Researcher: A tyrosine on a helix stands out in this site, amid other helical residues, a loop and a strand. The target is a bacterial BolA family transcriptional regulator, possibly just one domain of it, and the binder is a nanobody.

The target sequence is: MDGKYIKDKLENIIPKTTAKVTGDGTHFEATIVSVAFEGKSTLERHKMVYSALQEEMVEDIHALSLKTFSPEEFNKE

The starting nanobody is: QLQLQESGPGLVKPSETLSLTCTVSGGSINNPLYEWGWIRQPPGKGLEWIGDIDDREITAYNPSLENRVTISVDTSKNQFSLKLSSVTAADTAVYYCARISFDLEPLKITRVRGQGTLVTVSS

The predicted pose of the binder on its target:
């Protein structure tokens, strides 16, 4: 499992989403920008991410660190 | 300390229902930061996600199994359960229960699983 697989999965499942994923095969960090995060709490956003990766979280992903943004939030970076 | 313990029959006949219970100790099952799941590993194969249930009892199931799977929770016993109907030899596997944690400090998703229990489907 590499970061590109996770990036592609997130971008295909969550509409209008851009993801950057790095990791060592078991511990990953994802920065995710999505319109779908507008008005959502951090917990709600993380549950959306988990729902897209349920099969991958079973064995290959031990921990997934997250930074989630709406497009507006990300443009202010 | 969190403990997850699978229990149930180790042998199930074809066409019958496989039924397992996971007993959770060291924390309440009714917590919005946690979801509870079932995973299995057939002999010589990788792990397969079966499904999850959250604190509101909303379920999500693997599409390949969803017509045969029911996951439920009993908050009074701090337990959640798996039922898999119409089993065949292909359902022989080690079954694990798991907790998915949505940590807010640091911001990450983590997973802890139990020790597993072998269920054999055989005549």
């Amino acid at each position: 499992m590499d970061g590109k697989y996770i990036k592609d999965k997130l971008e295909n499942i969550i509409p209008k989403t851009t993801a950057k994923v790095t990791g060592d095969g078991t511990h990953f960090e994802a920065t995710i920008v999505s319109v779908a995060f507008e008005g959502k709490s951090t917990l709600e956003r993380h549950k959306m991410v988990y729902s897209a990766l349920q099969e991958e979280m079973v064995e290959d992903i031990h921990a997934l660190s997250l930074k989630t943004f709406s497009p507006e939030e990300f443009n202010k970076e | 300390q969190l403990q997850l313990q699978e229990s149930g029959p180790g042998l199930v006949k074809p066409s019958e229902t496989l039924s397992l219970t996971c007993t959770v100790s060291g924390g309440s099952i009714n917590n919005p930061l946690y979801e509870w799941g079932w995973i299995r590993q057939p002999p010589g194969k990788g792990l397969e996600w079966i499904g999850d249930i959250d604190d509101r009892e909303i379920t999500a199931y693997n599409p390949s199994l969803e017509n045969r799977v029911t996951i439920s929770v009993d908050t009074s016993k701090n337990q959640f359960s798996l039922k898999l109907s119409s089993v065949t030899a292909a359902d022989t596997a080690v079954y694990y229960c798991a907790r998915i944690s949505f940590d807010l400090e640091p911001l990450k998703i983590t997973r802890v699983r139990g020790q597993g229990t072998l269920v054999t489907v055989s005549s």

How do they meet?

Modeller: Every structure and outcome here is a computed prediction, not a measurement. Numbering runs sequentially along each chain, without an antibody scheme. That tyrosine is the target's Tyr50, touched by the binder's Asp52, Ile100 and Phe102. CDR3 also pairs its backbone with the target strand at Leu64 and Leu66. The binder's Glu35 and Asp55 form salt bridges with target Lys47, while framework residues rest against target Val58. Each mutant is compared with the reference, meaning the best design so far.

Researcher: What happens with isoleucine in place of Asp52, in the binder's CDR2?

Modeller: That is predicted to be very harmful. Asp52 lies against target Tyr50 and hydrogen bonds to both it and Gln54. With isoleucine, the nanobody has no reliable placement on the target. A hydrocarbon side chain cannot make those bonds, which may be the cause.

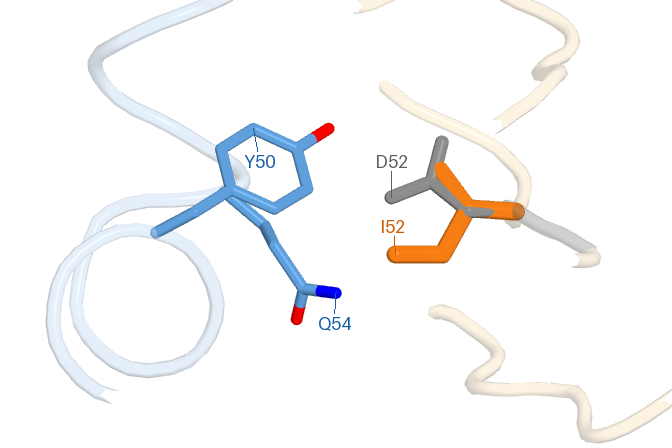
Isoleucine (orange) in place of Asp52 (gray), overlaid on the reference pose, with target Tyr50 and Gln54 in blue. Throughout, dashed lines are the polar contacts of just the one model drawn; the text follows the consensus of the predictions, so the two can differ.

Researcher: And proline in place of Ser28, in CDR1?

Modeller: It is predicted to be harmless but brings no gain, so serine stays. Neither residue keeps a steady contact with the target. Elsewhere, the binder's Leu47 loses a backbone hydrogen bond to target Glu59, at no apparent cost.

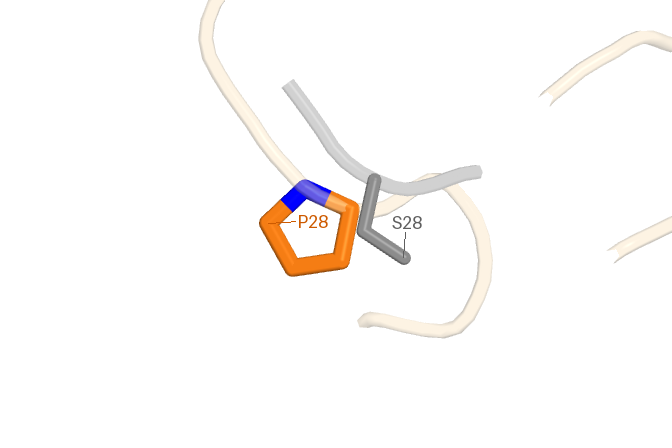
Proline in place of Ser28, with no target residue near enough to show.

Researcher: In CDR3, how does threonine in place of Phe102 fare?

Modeller: The mutation is predicted to be severely harmful. The phenyl ring nestles among target Leu43, His46, Lys47 and Tyr50, whereas the mutant yields no trustworthy complex. Threonine is probably too small to cover that surface.

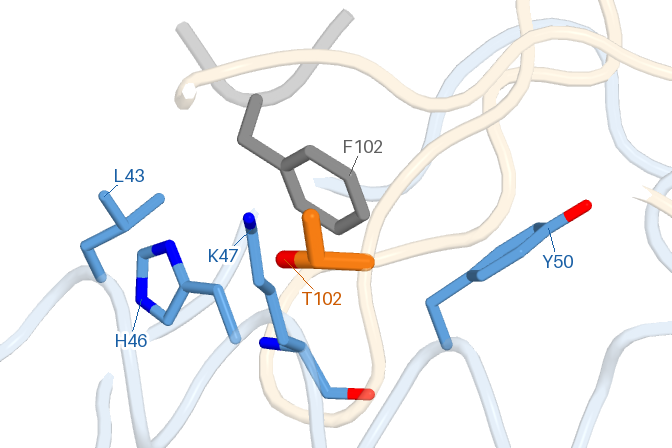
Threonine in place of Phe102, set on the reference pose beside target Leu43, His46, Lys47 and Tyr50.

Researcher: What about methionine in place of Leu104, in the same loop?

Modeller: This one is predicted to be helpful, and the mutant becomes the reference. Leucine only grazes target Thr42, but methionine settles against both Thr42 and Leu43. Its longer, unbranched chain plausibly reaches surface that leucine misses. The binder's Thr110 also gains a contact with target Ala63.

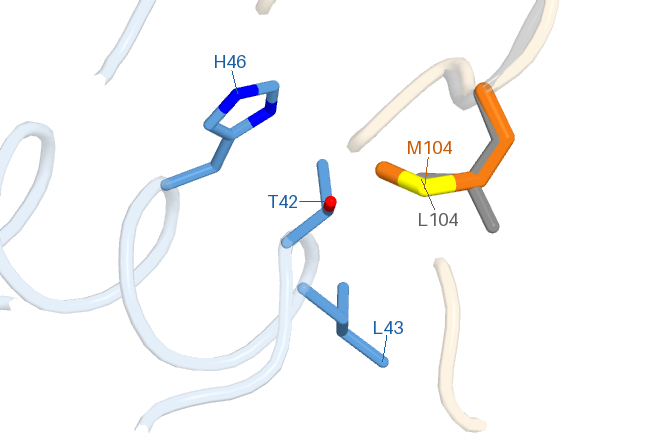
Methionine in place of Leu104, with target Thr42, Leu43 and His46.

Researcher: With Met104 carried forward, what does isoleucine in place of Lys108 do to CDR3?

Modeller: It is predicted to be highly harmful. Lys108 rests on target Ser65, between binder residues that hydrogen bond to the target strand. The mutant has no dependable binding arrangement. Losing the charge or flexibility might matter, though that modest contact hardly explains so large an effect.

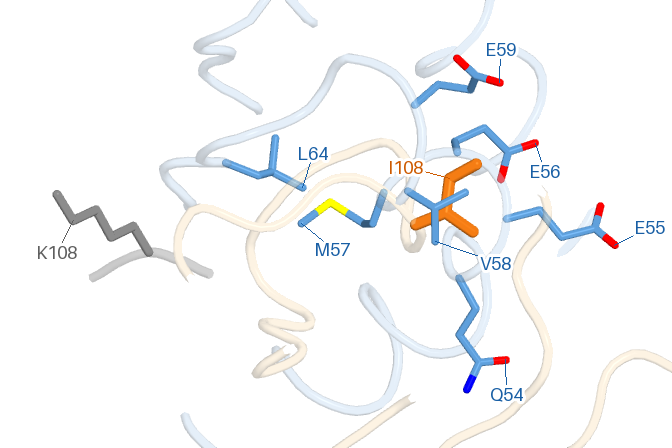
Isoleucine in place of Lys108, overlaid on the reference pose, with target Gln54 through Glu59 and Leu64.

Researcher: Further along CDR3, what of glutamate in place of Arg111?

Modeller: The prediction is that it is very harmful. Arg111 lies against target Met57 and Val58, hydrogen bonds to the Met57 backbone, and pairs its own backbone with target His62. With glutamate, the placement becomes uncertain. Arginine can donate hydrogen bonds to a backbone carbonyl and a carboxylate cannot, which is a likely reason.

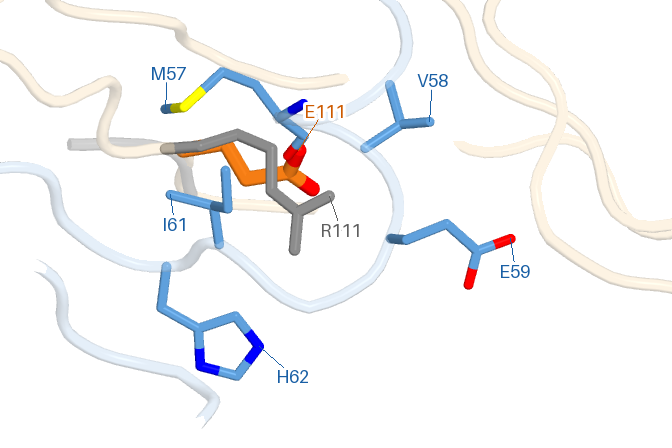
Glutamate in place of Arg111, on the reference pose near target Met57, Val58, Glu59 and His62.

Researcher: And tyrosine in place of Arg111?

Modeller: That too is predicted to be strongly harmful. The arginine contacts around target Met57, Val58 and His62 give way to no convincing interface. Tyrosine can donate a hydrogen bond, but its rigid, uncharged ring presumably cannot imitate a guanidinium group on a flexible chain.

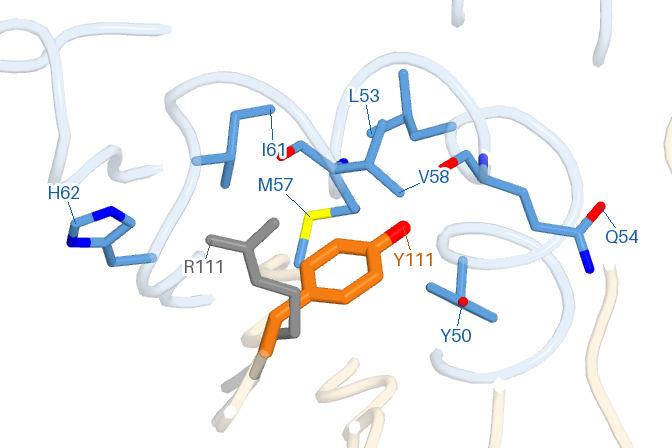
Tyrosine in place of Arg111, superimposed on the reference pose, with target residues including Met57, Val58 and His62.

Researcher: Back in CDR1, how about alanine in place of Pro32?

Modeller: Alanine is predicted to be harmless, leaving the reference as it is. Both residues make a backbone hydrogen bond to target Lys47, so that bond seems not to need the proline ring. Binder Leu47 loses contact with target Val58, and binder Thr110 with target Ala63, without a clear penalty.

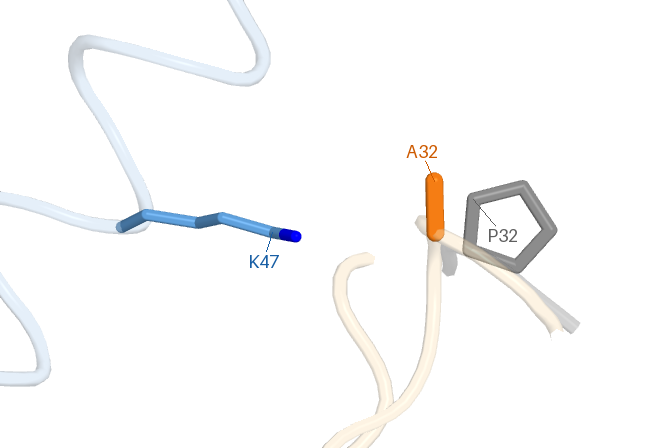
Alanine in place of Pro32, next to target Lys47.

Researcher: What comes of methionine in place of Phe102, in CDR3?

Modeller: It is predicted to be very harmful. Phenylalanine spans the target helix from Leu43 to Tyr50, while the methionine mutant finds no well-defined position. Being hydrophobic appears insufficient here; the broad, flat shape of the ring may be what fits.

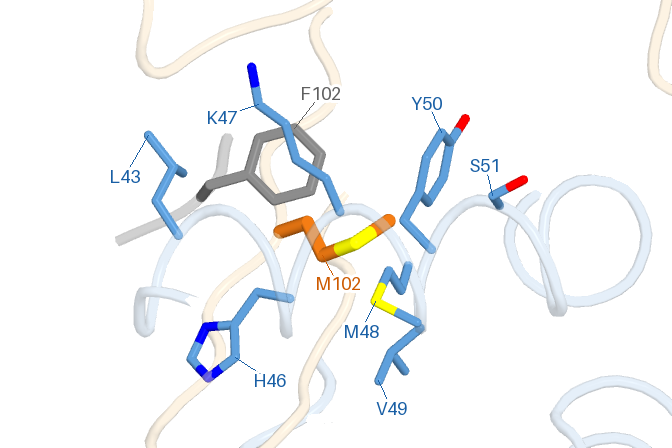
Methionine in place of Phe102, laid over the reference pose, with target residues including Leu43, His46, Lys47 and Tyr50.

Researcher: And isoleucine in place of Leu107, also in CDR3?

Modeller: This mutation is predicted to be markedly harmful. Leucine touches target Thr42 and His46. Isoleucine touches target His46 and Leu66 instead, and keeps the backbone hydrogen bond with Leu66. Meanwhile the binder's Met104 comes away from target Leu43. Moving the branch closer to the backbone may disturb how this part of the loop sits on the helix.

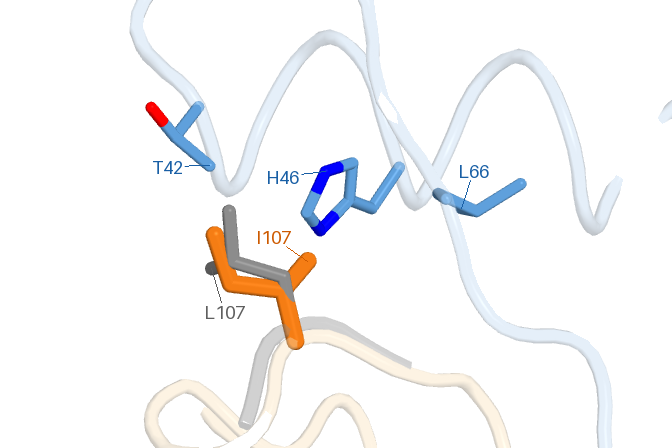
Isoleucine in place of Leu107, with target Thr42, His46 and Leu66.

Researcher: How does methionine in place of Arg111 compare with the reference?

Modeller: It is predicted to be severely harmful. No credible complex emerges to replace the arginine's hold around target Met57 and Val58. Methionine is long and flexible but has neither the charge nor the side-chain hydrogen bond donors, suggesting that arginine's tip matters.

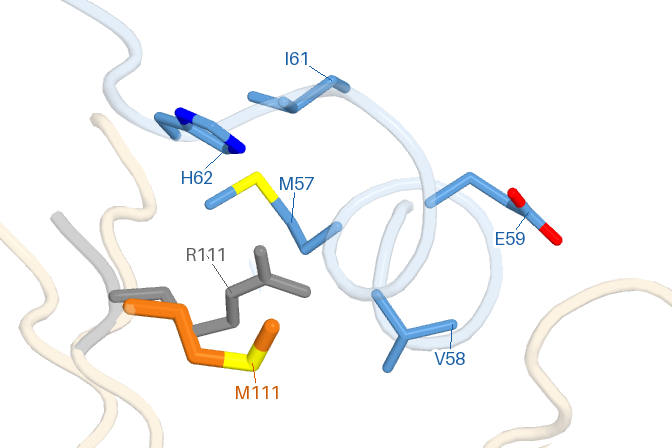
Methionine in place of Arg111, overlaid on the reference pose by target Met57, Val58, Glu59, Ile61 and His62.

Researcher: What about leucine in place of Phe102?

Modeller: Leucine is predicted to be highly harmful there. The ring's fit against target Leu43, His46, Lys47 and Tyr50 has no reliable counterpart in the mutant. Taken with threonine and methionine, this points to a need for phenylalanine's size or aromatic character.

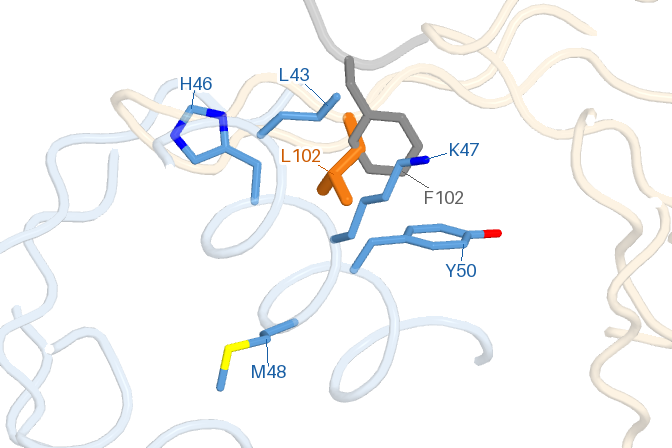
Leucine in place of Phe102, on the reference pose with target Leu43, His46, Lys47, Met48 and Tyr50.

Researcher: What is the effect of glutamate in place of Ile109, in CDR3?

Modeller: A very harmful one is predicted. Ile109 sits against target His46, Tyr50, Met57 and Leu66, and its backbone bonds with that of target Leu64. The mutant cannot be placed with any certainty. Burying a negative charge in this largely hydrophobic patch is probably costly.

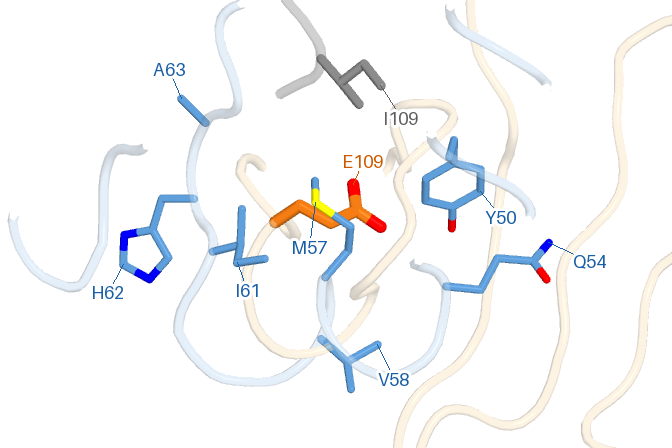
Glutamate in place of Ile109, set on the reference pose, with target residues including Tyr50, Gln54 and Met57.

Researcher: And leucine in place of Lys108?

Modeller: It is predicted to be strongly harmful. Where lysine leans on target Ser65, leucine, like isoleucine, leaves the whole complex ill defined. Both replacements remove a positive charge and add a branched hydrophobic group, but the contacts do not reveal which change matters.

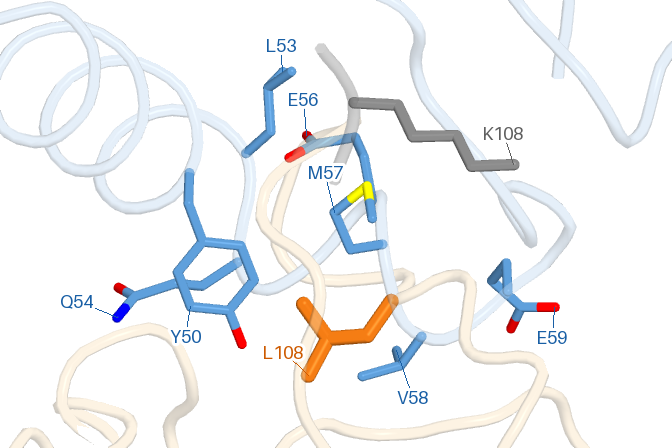
Leucine in place of Lys108, superimposed on the reference pose, with target residues including Tyr50, Gln54, Met57 and Val58.

Researcher: Near the start of CDR3, what does valine in place of Ile100 do?

Modeller: The mutation is predicted to be harmless, and the reference keeps isoleucine. Valine still reaches target Tyr50, so the extra carbon looks dispensable. The binder's Thr110 loses its contact with target Ala63, with little consequence.

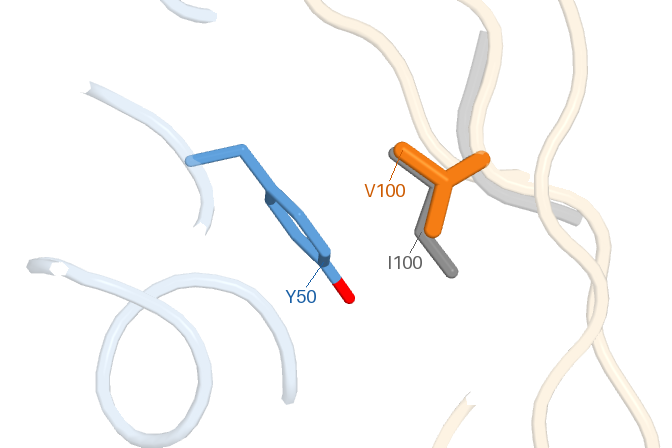
Valine in place of Ile100, beside target Tyr50.

Researcher: How about isoleucine in place of Glu35, in CDR1?

Modeller: That is predicted to be helpful, and Ile35 joins Met104 in the reference. Although Glu35 forms a salt bridge in the starting design, by this stage it only brushes target Lys47 and Tyr50. Isoleucine packs against the Tyr50 ring, so the gain may come from exchanging an underused charge for nonpolar contact. Binder Arg111 also gains a hydrogen bond to target His62, while binder Leu47 loses touch with target Val58.

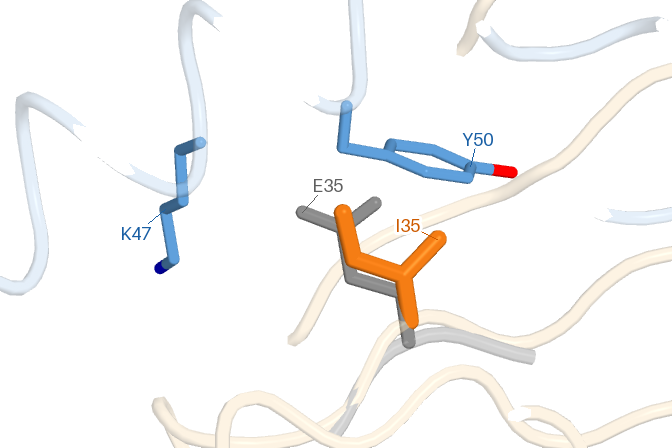
Isoleucine in place of Glu35, with target Lys47 and Tyr50.

Researcher: On that background, what happens with glutamate in place of Pro106, in CDR3?

Modeller: Glutamate is predicted to be helpful, so it is carried forward too. Neither residue makes lasting contact with the target. Nearby, binder Met104 gains target His46 as a packing partner, and binder Leu107 lets go of target Thr42. Removing proline may let the loop settle differently, but the contacts do not establish the cause.

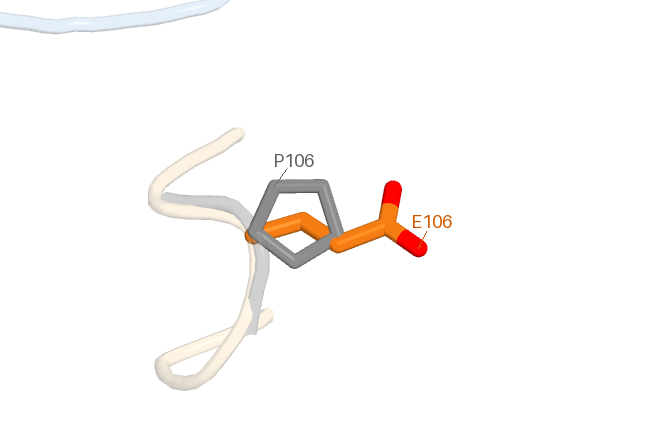
Glutamate in place of Pro106, with no target residue close enough to appear.

Researcher: And tyrosine in place of Met104?

Modeller: The mutation is predicted to be very harmful. Methionine lies across target Thr42, Leu43 and His46, whereas tyrosine retains only Thr42. A new contact between binder Ile109 and target His46 does not compensate. This spot seems to suit a slender, flexible chain better than either a ring or branched leucine.

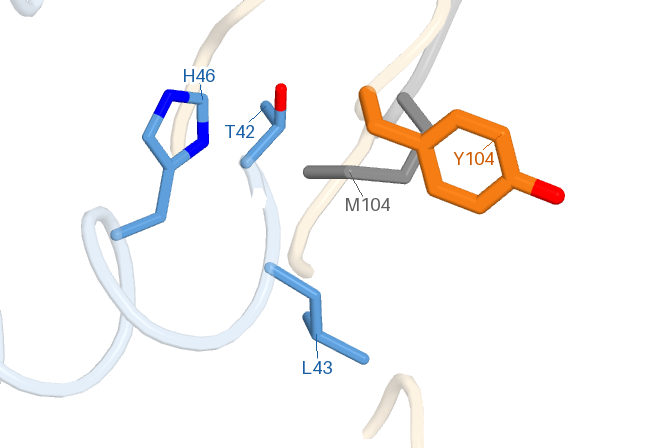
Tyrosine in place of Met104, with target Thr42, Leu43 and His46.

Researcher: What about valine in place of Leu107?

Modeller: Valine is predicted to be highly harmful. The backbone hydrogen bond with target Leu66 survives, but leucine's contact with target His46 is lost, although binder Ile109 now touches that histidine. Valine is shorter and, like isoleucine, branches next to the backbone, so leucine's particular shape probably matters.

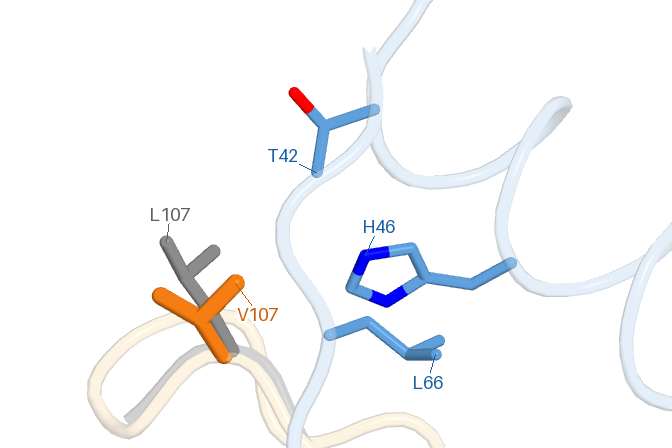
Valine in place of Leu107, with target Thr42, His46 and Leu66.

Researcher: Which design comes out best overall?

Modeller: The one with isoleucine in place of Glu35, methionine in place of Leu104 and glutamate in place of Pro106. It is predicted to be far better than the start, and its interface is modelled with confidence.

Its sequence is: QLQLQESGPGLVKPSETLSLTCTVSGGSINNPLYIWGWIRQPPGKGLEWIGDIDDREITAYNPSLENRVTISVDTSKNQFSLKLSSVTAADTAVYYCARISFDMEELKITRVRGQGTLVTVSS

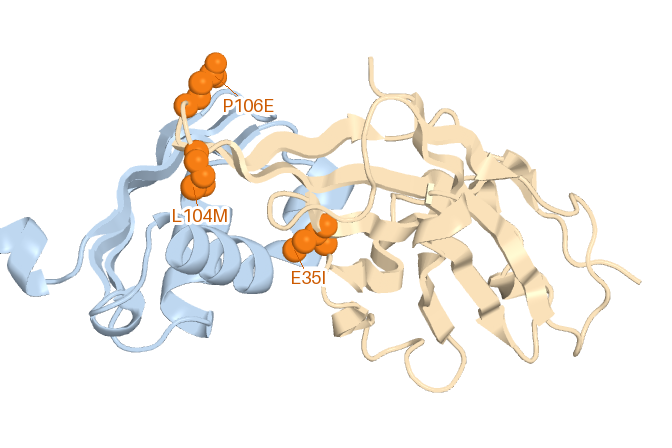
The whole final complex, with the target pale blue, the binder pale orange and the side chains that differ from the start as orange spheres.

Researcher: So what does this target want from a binder?

Modeller: The predictions favor nonpolar cover around target Tyr50 and its helix, from the binder's aromatic Phe102, hydrophobic Ile109 and Ile35, and either isoleucine or valine at position 100. Alongside these, they favor binder Asp52 as a hydrogen bond partner for the tyrosine. Toward target Thr42, Leu43 and His46, the preferred binder residues are a flexible methionine at 104 and leucine at 107.

The favored CDR3 also pairs the backbone of Leu107, Ile109 and Arg111 with target Leu66, Leu64 and His62, respectively. It keeps arginine at 111 for hydrogen bonding near target Val58 and, for less clear reasons, has lysine at 108 and glutamate at 106.

The predictions argue against smaller, nonaromatic residues at binder position 102, tyrosine at 104, branching next to the backbone at 107, a negative charge at 109, hydrophobic replacements at 52 or 108, and giving up Arg111. Proline at 28 and alanine at 32 appear tolerated but offer no predicted advantage.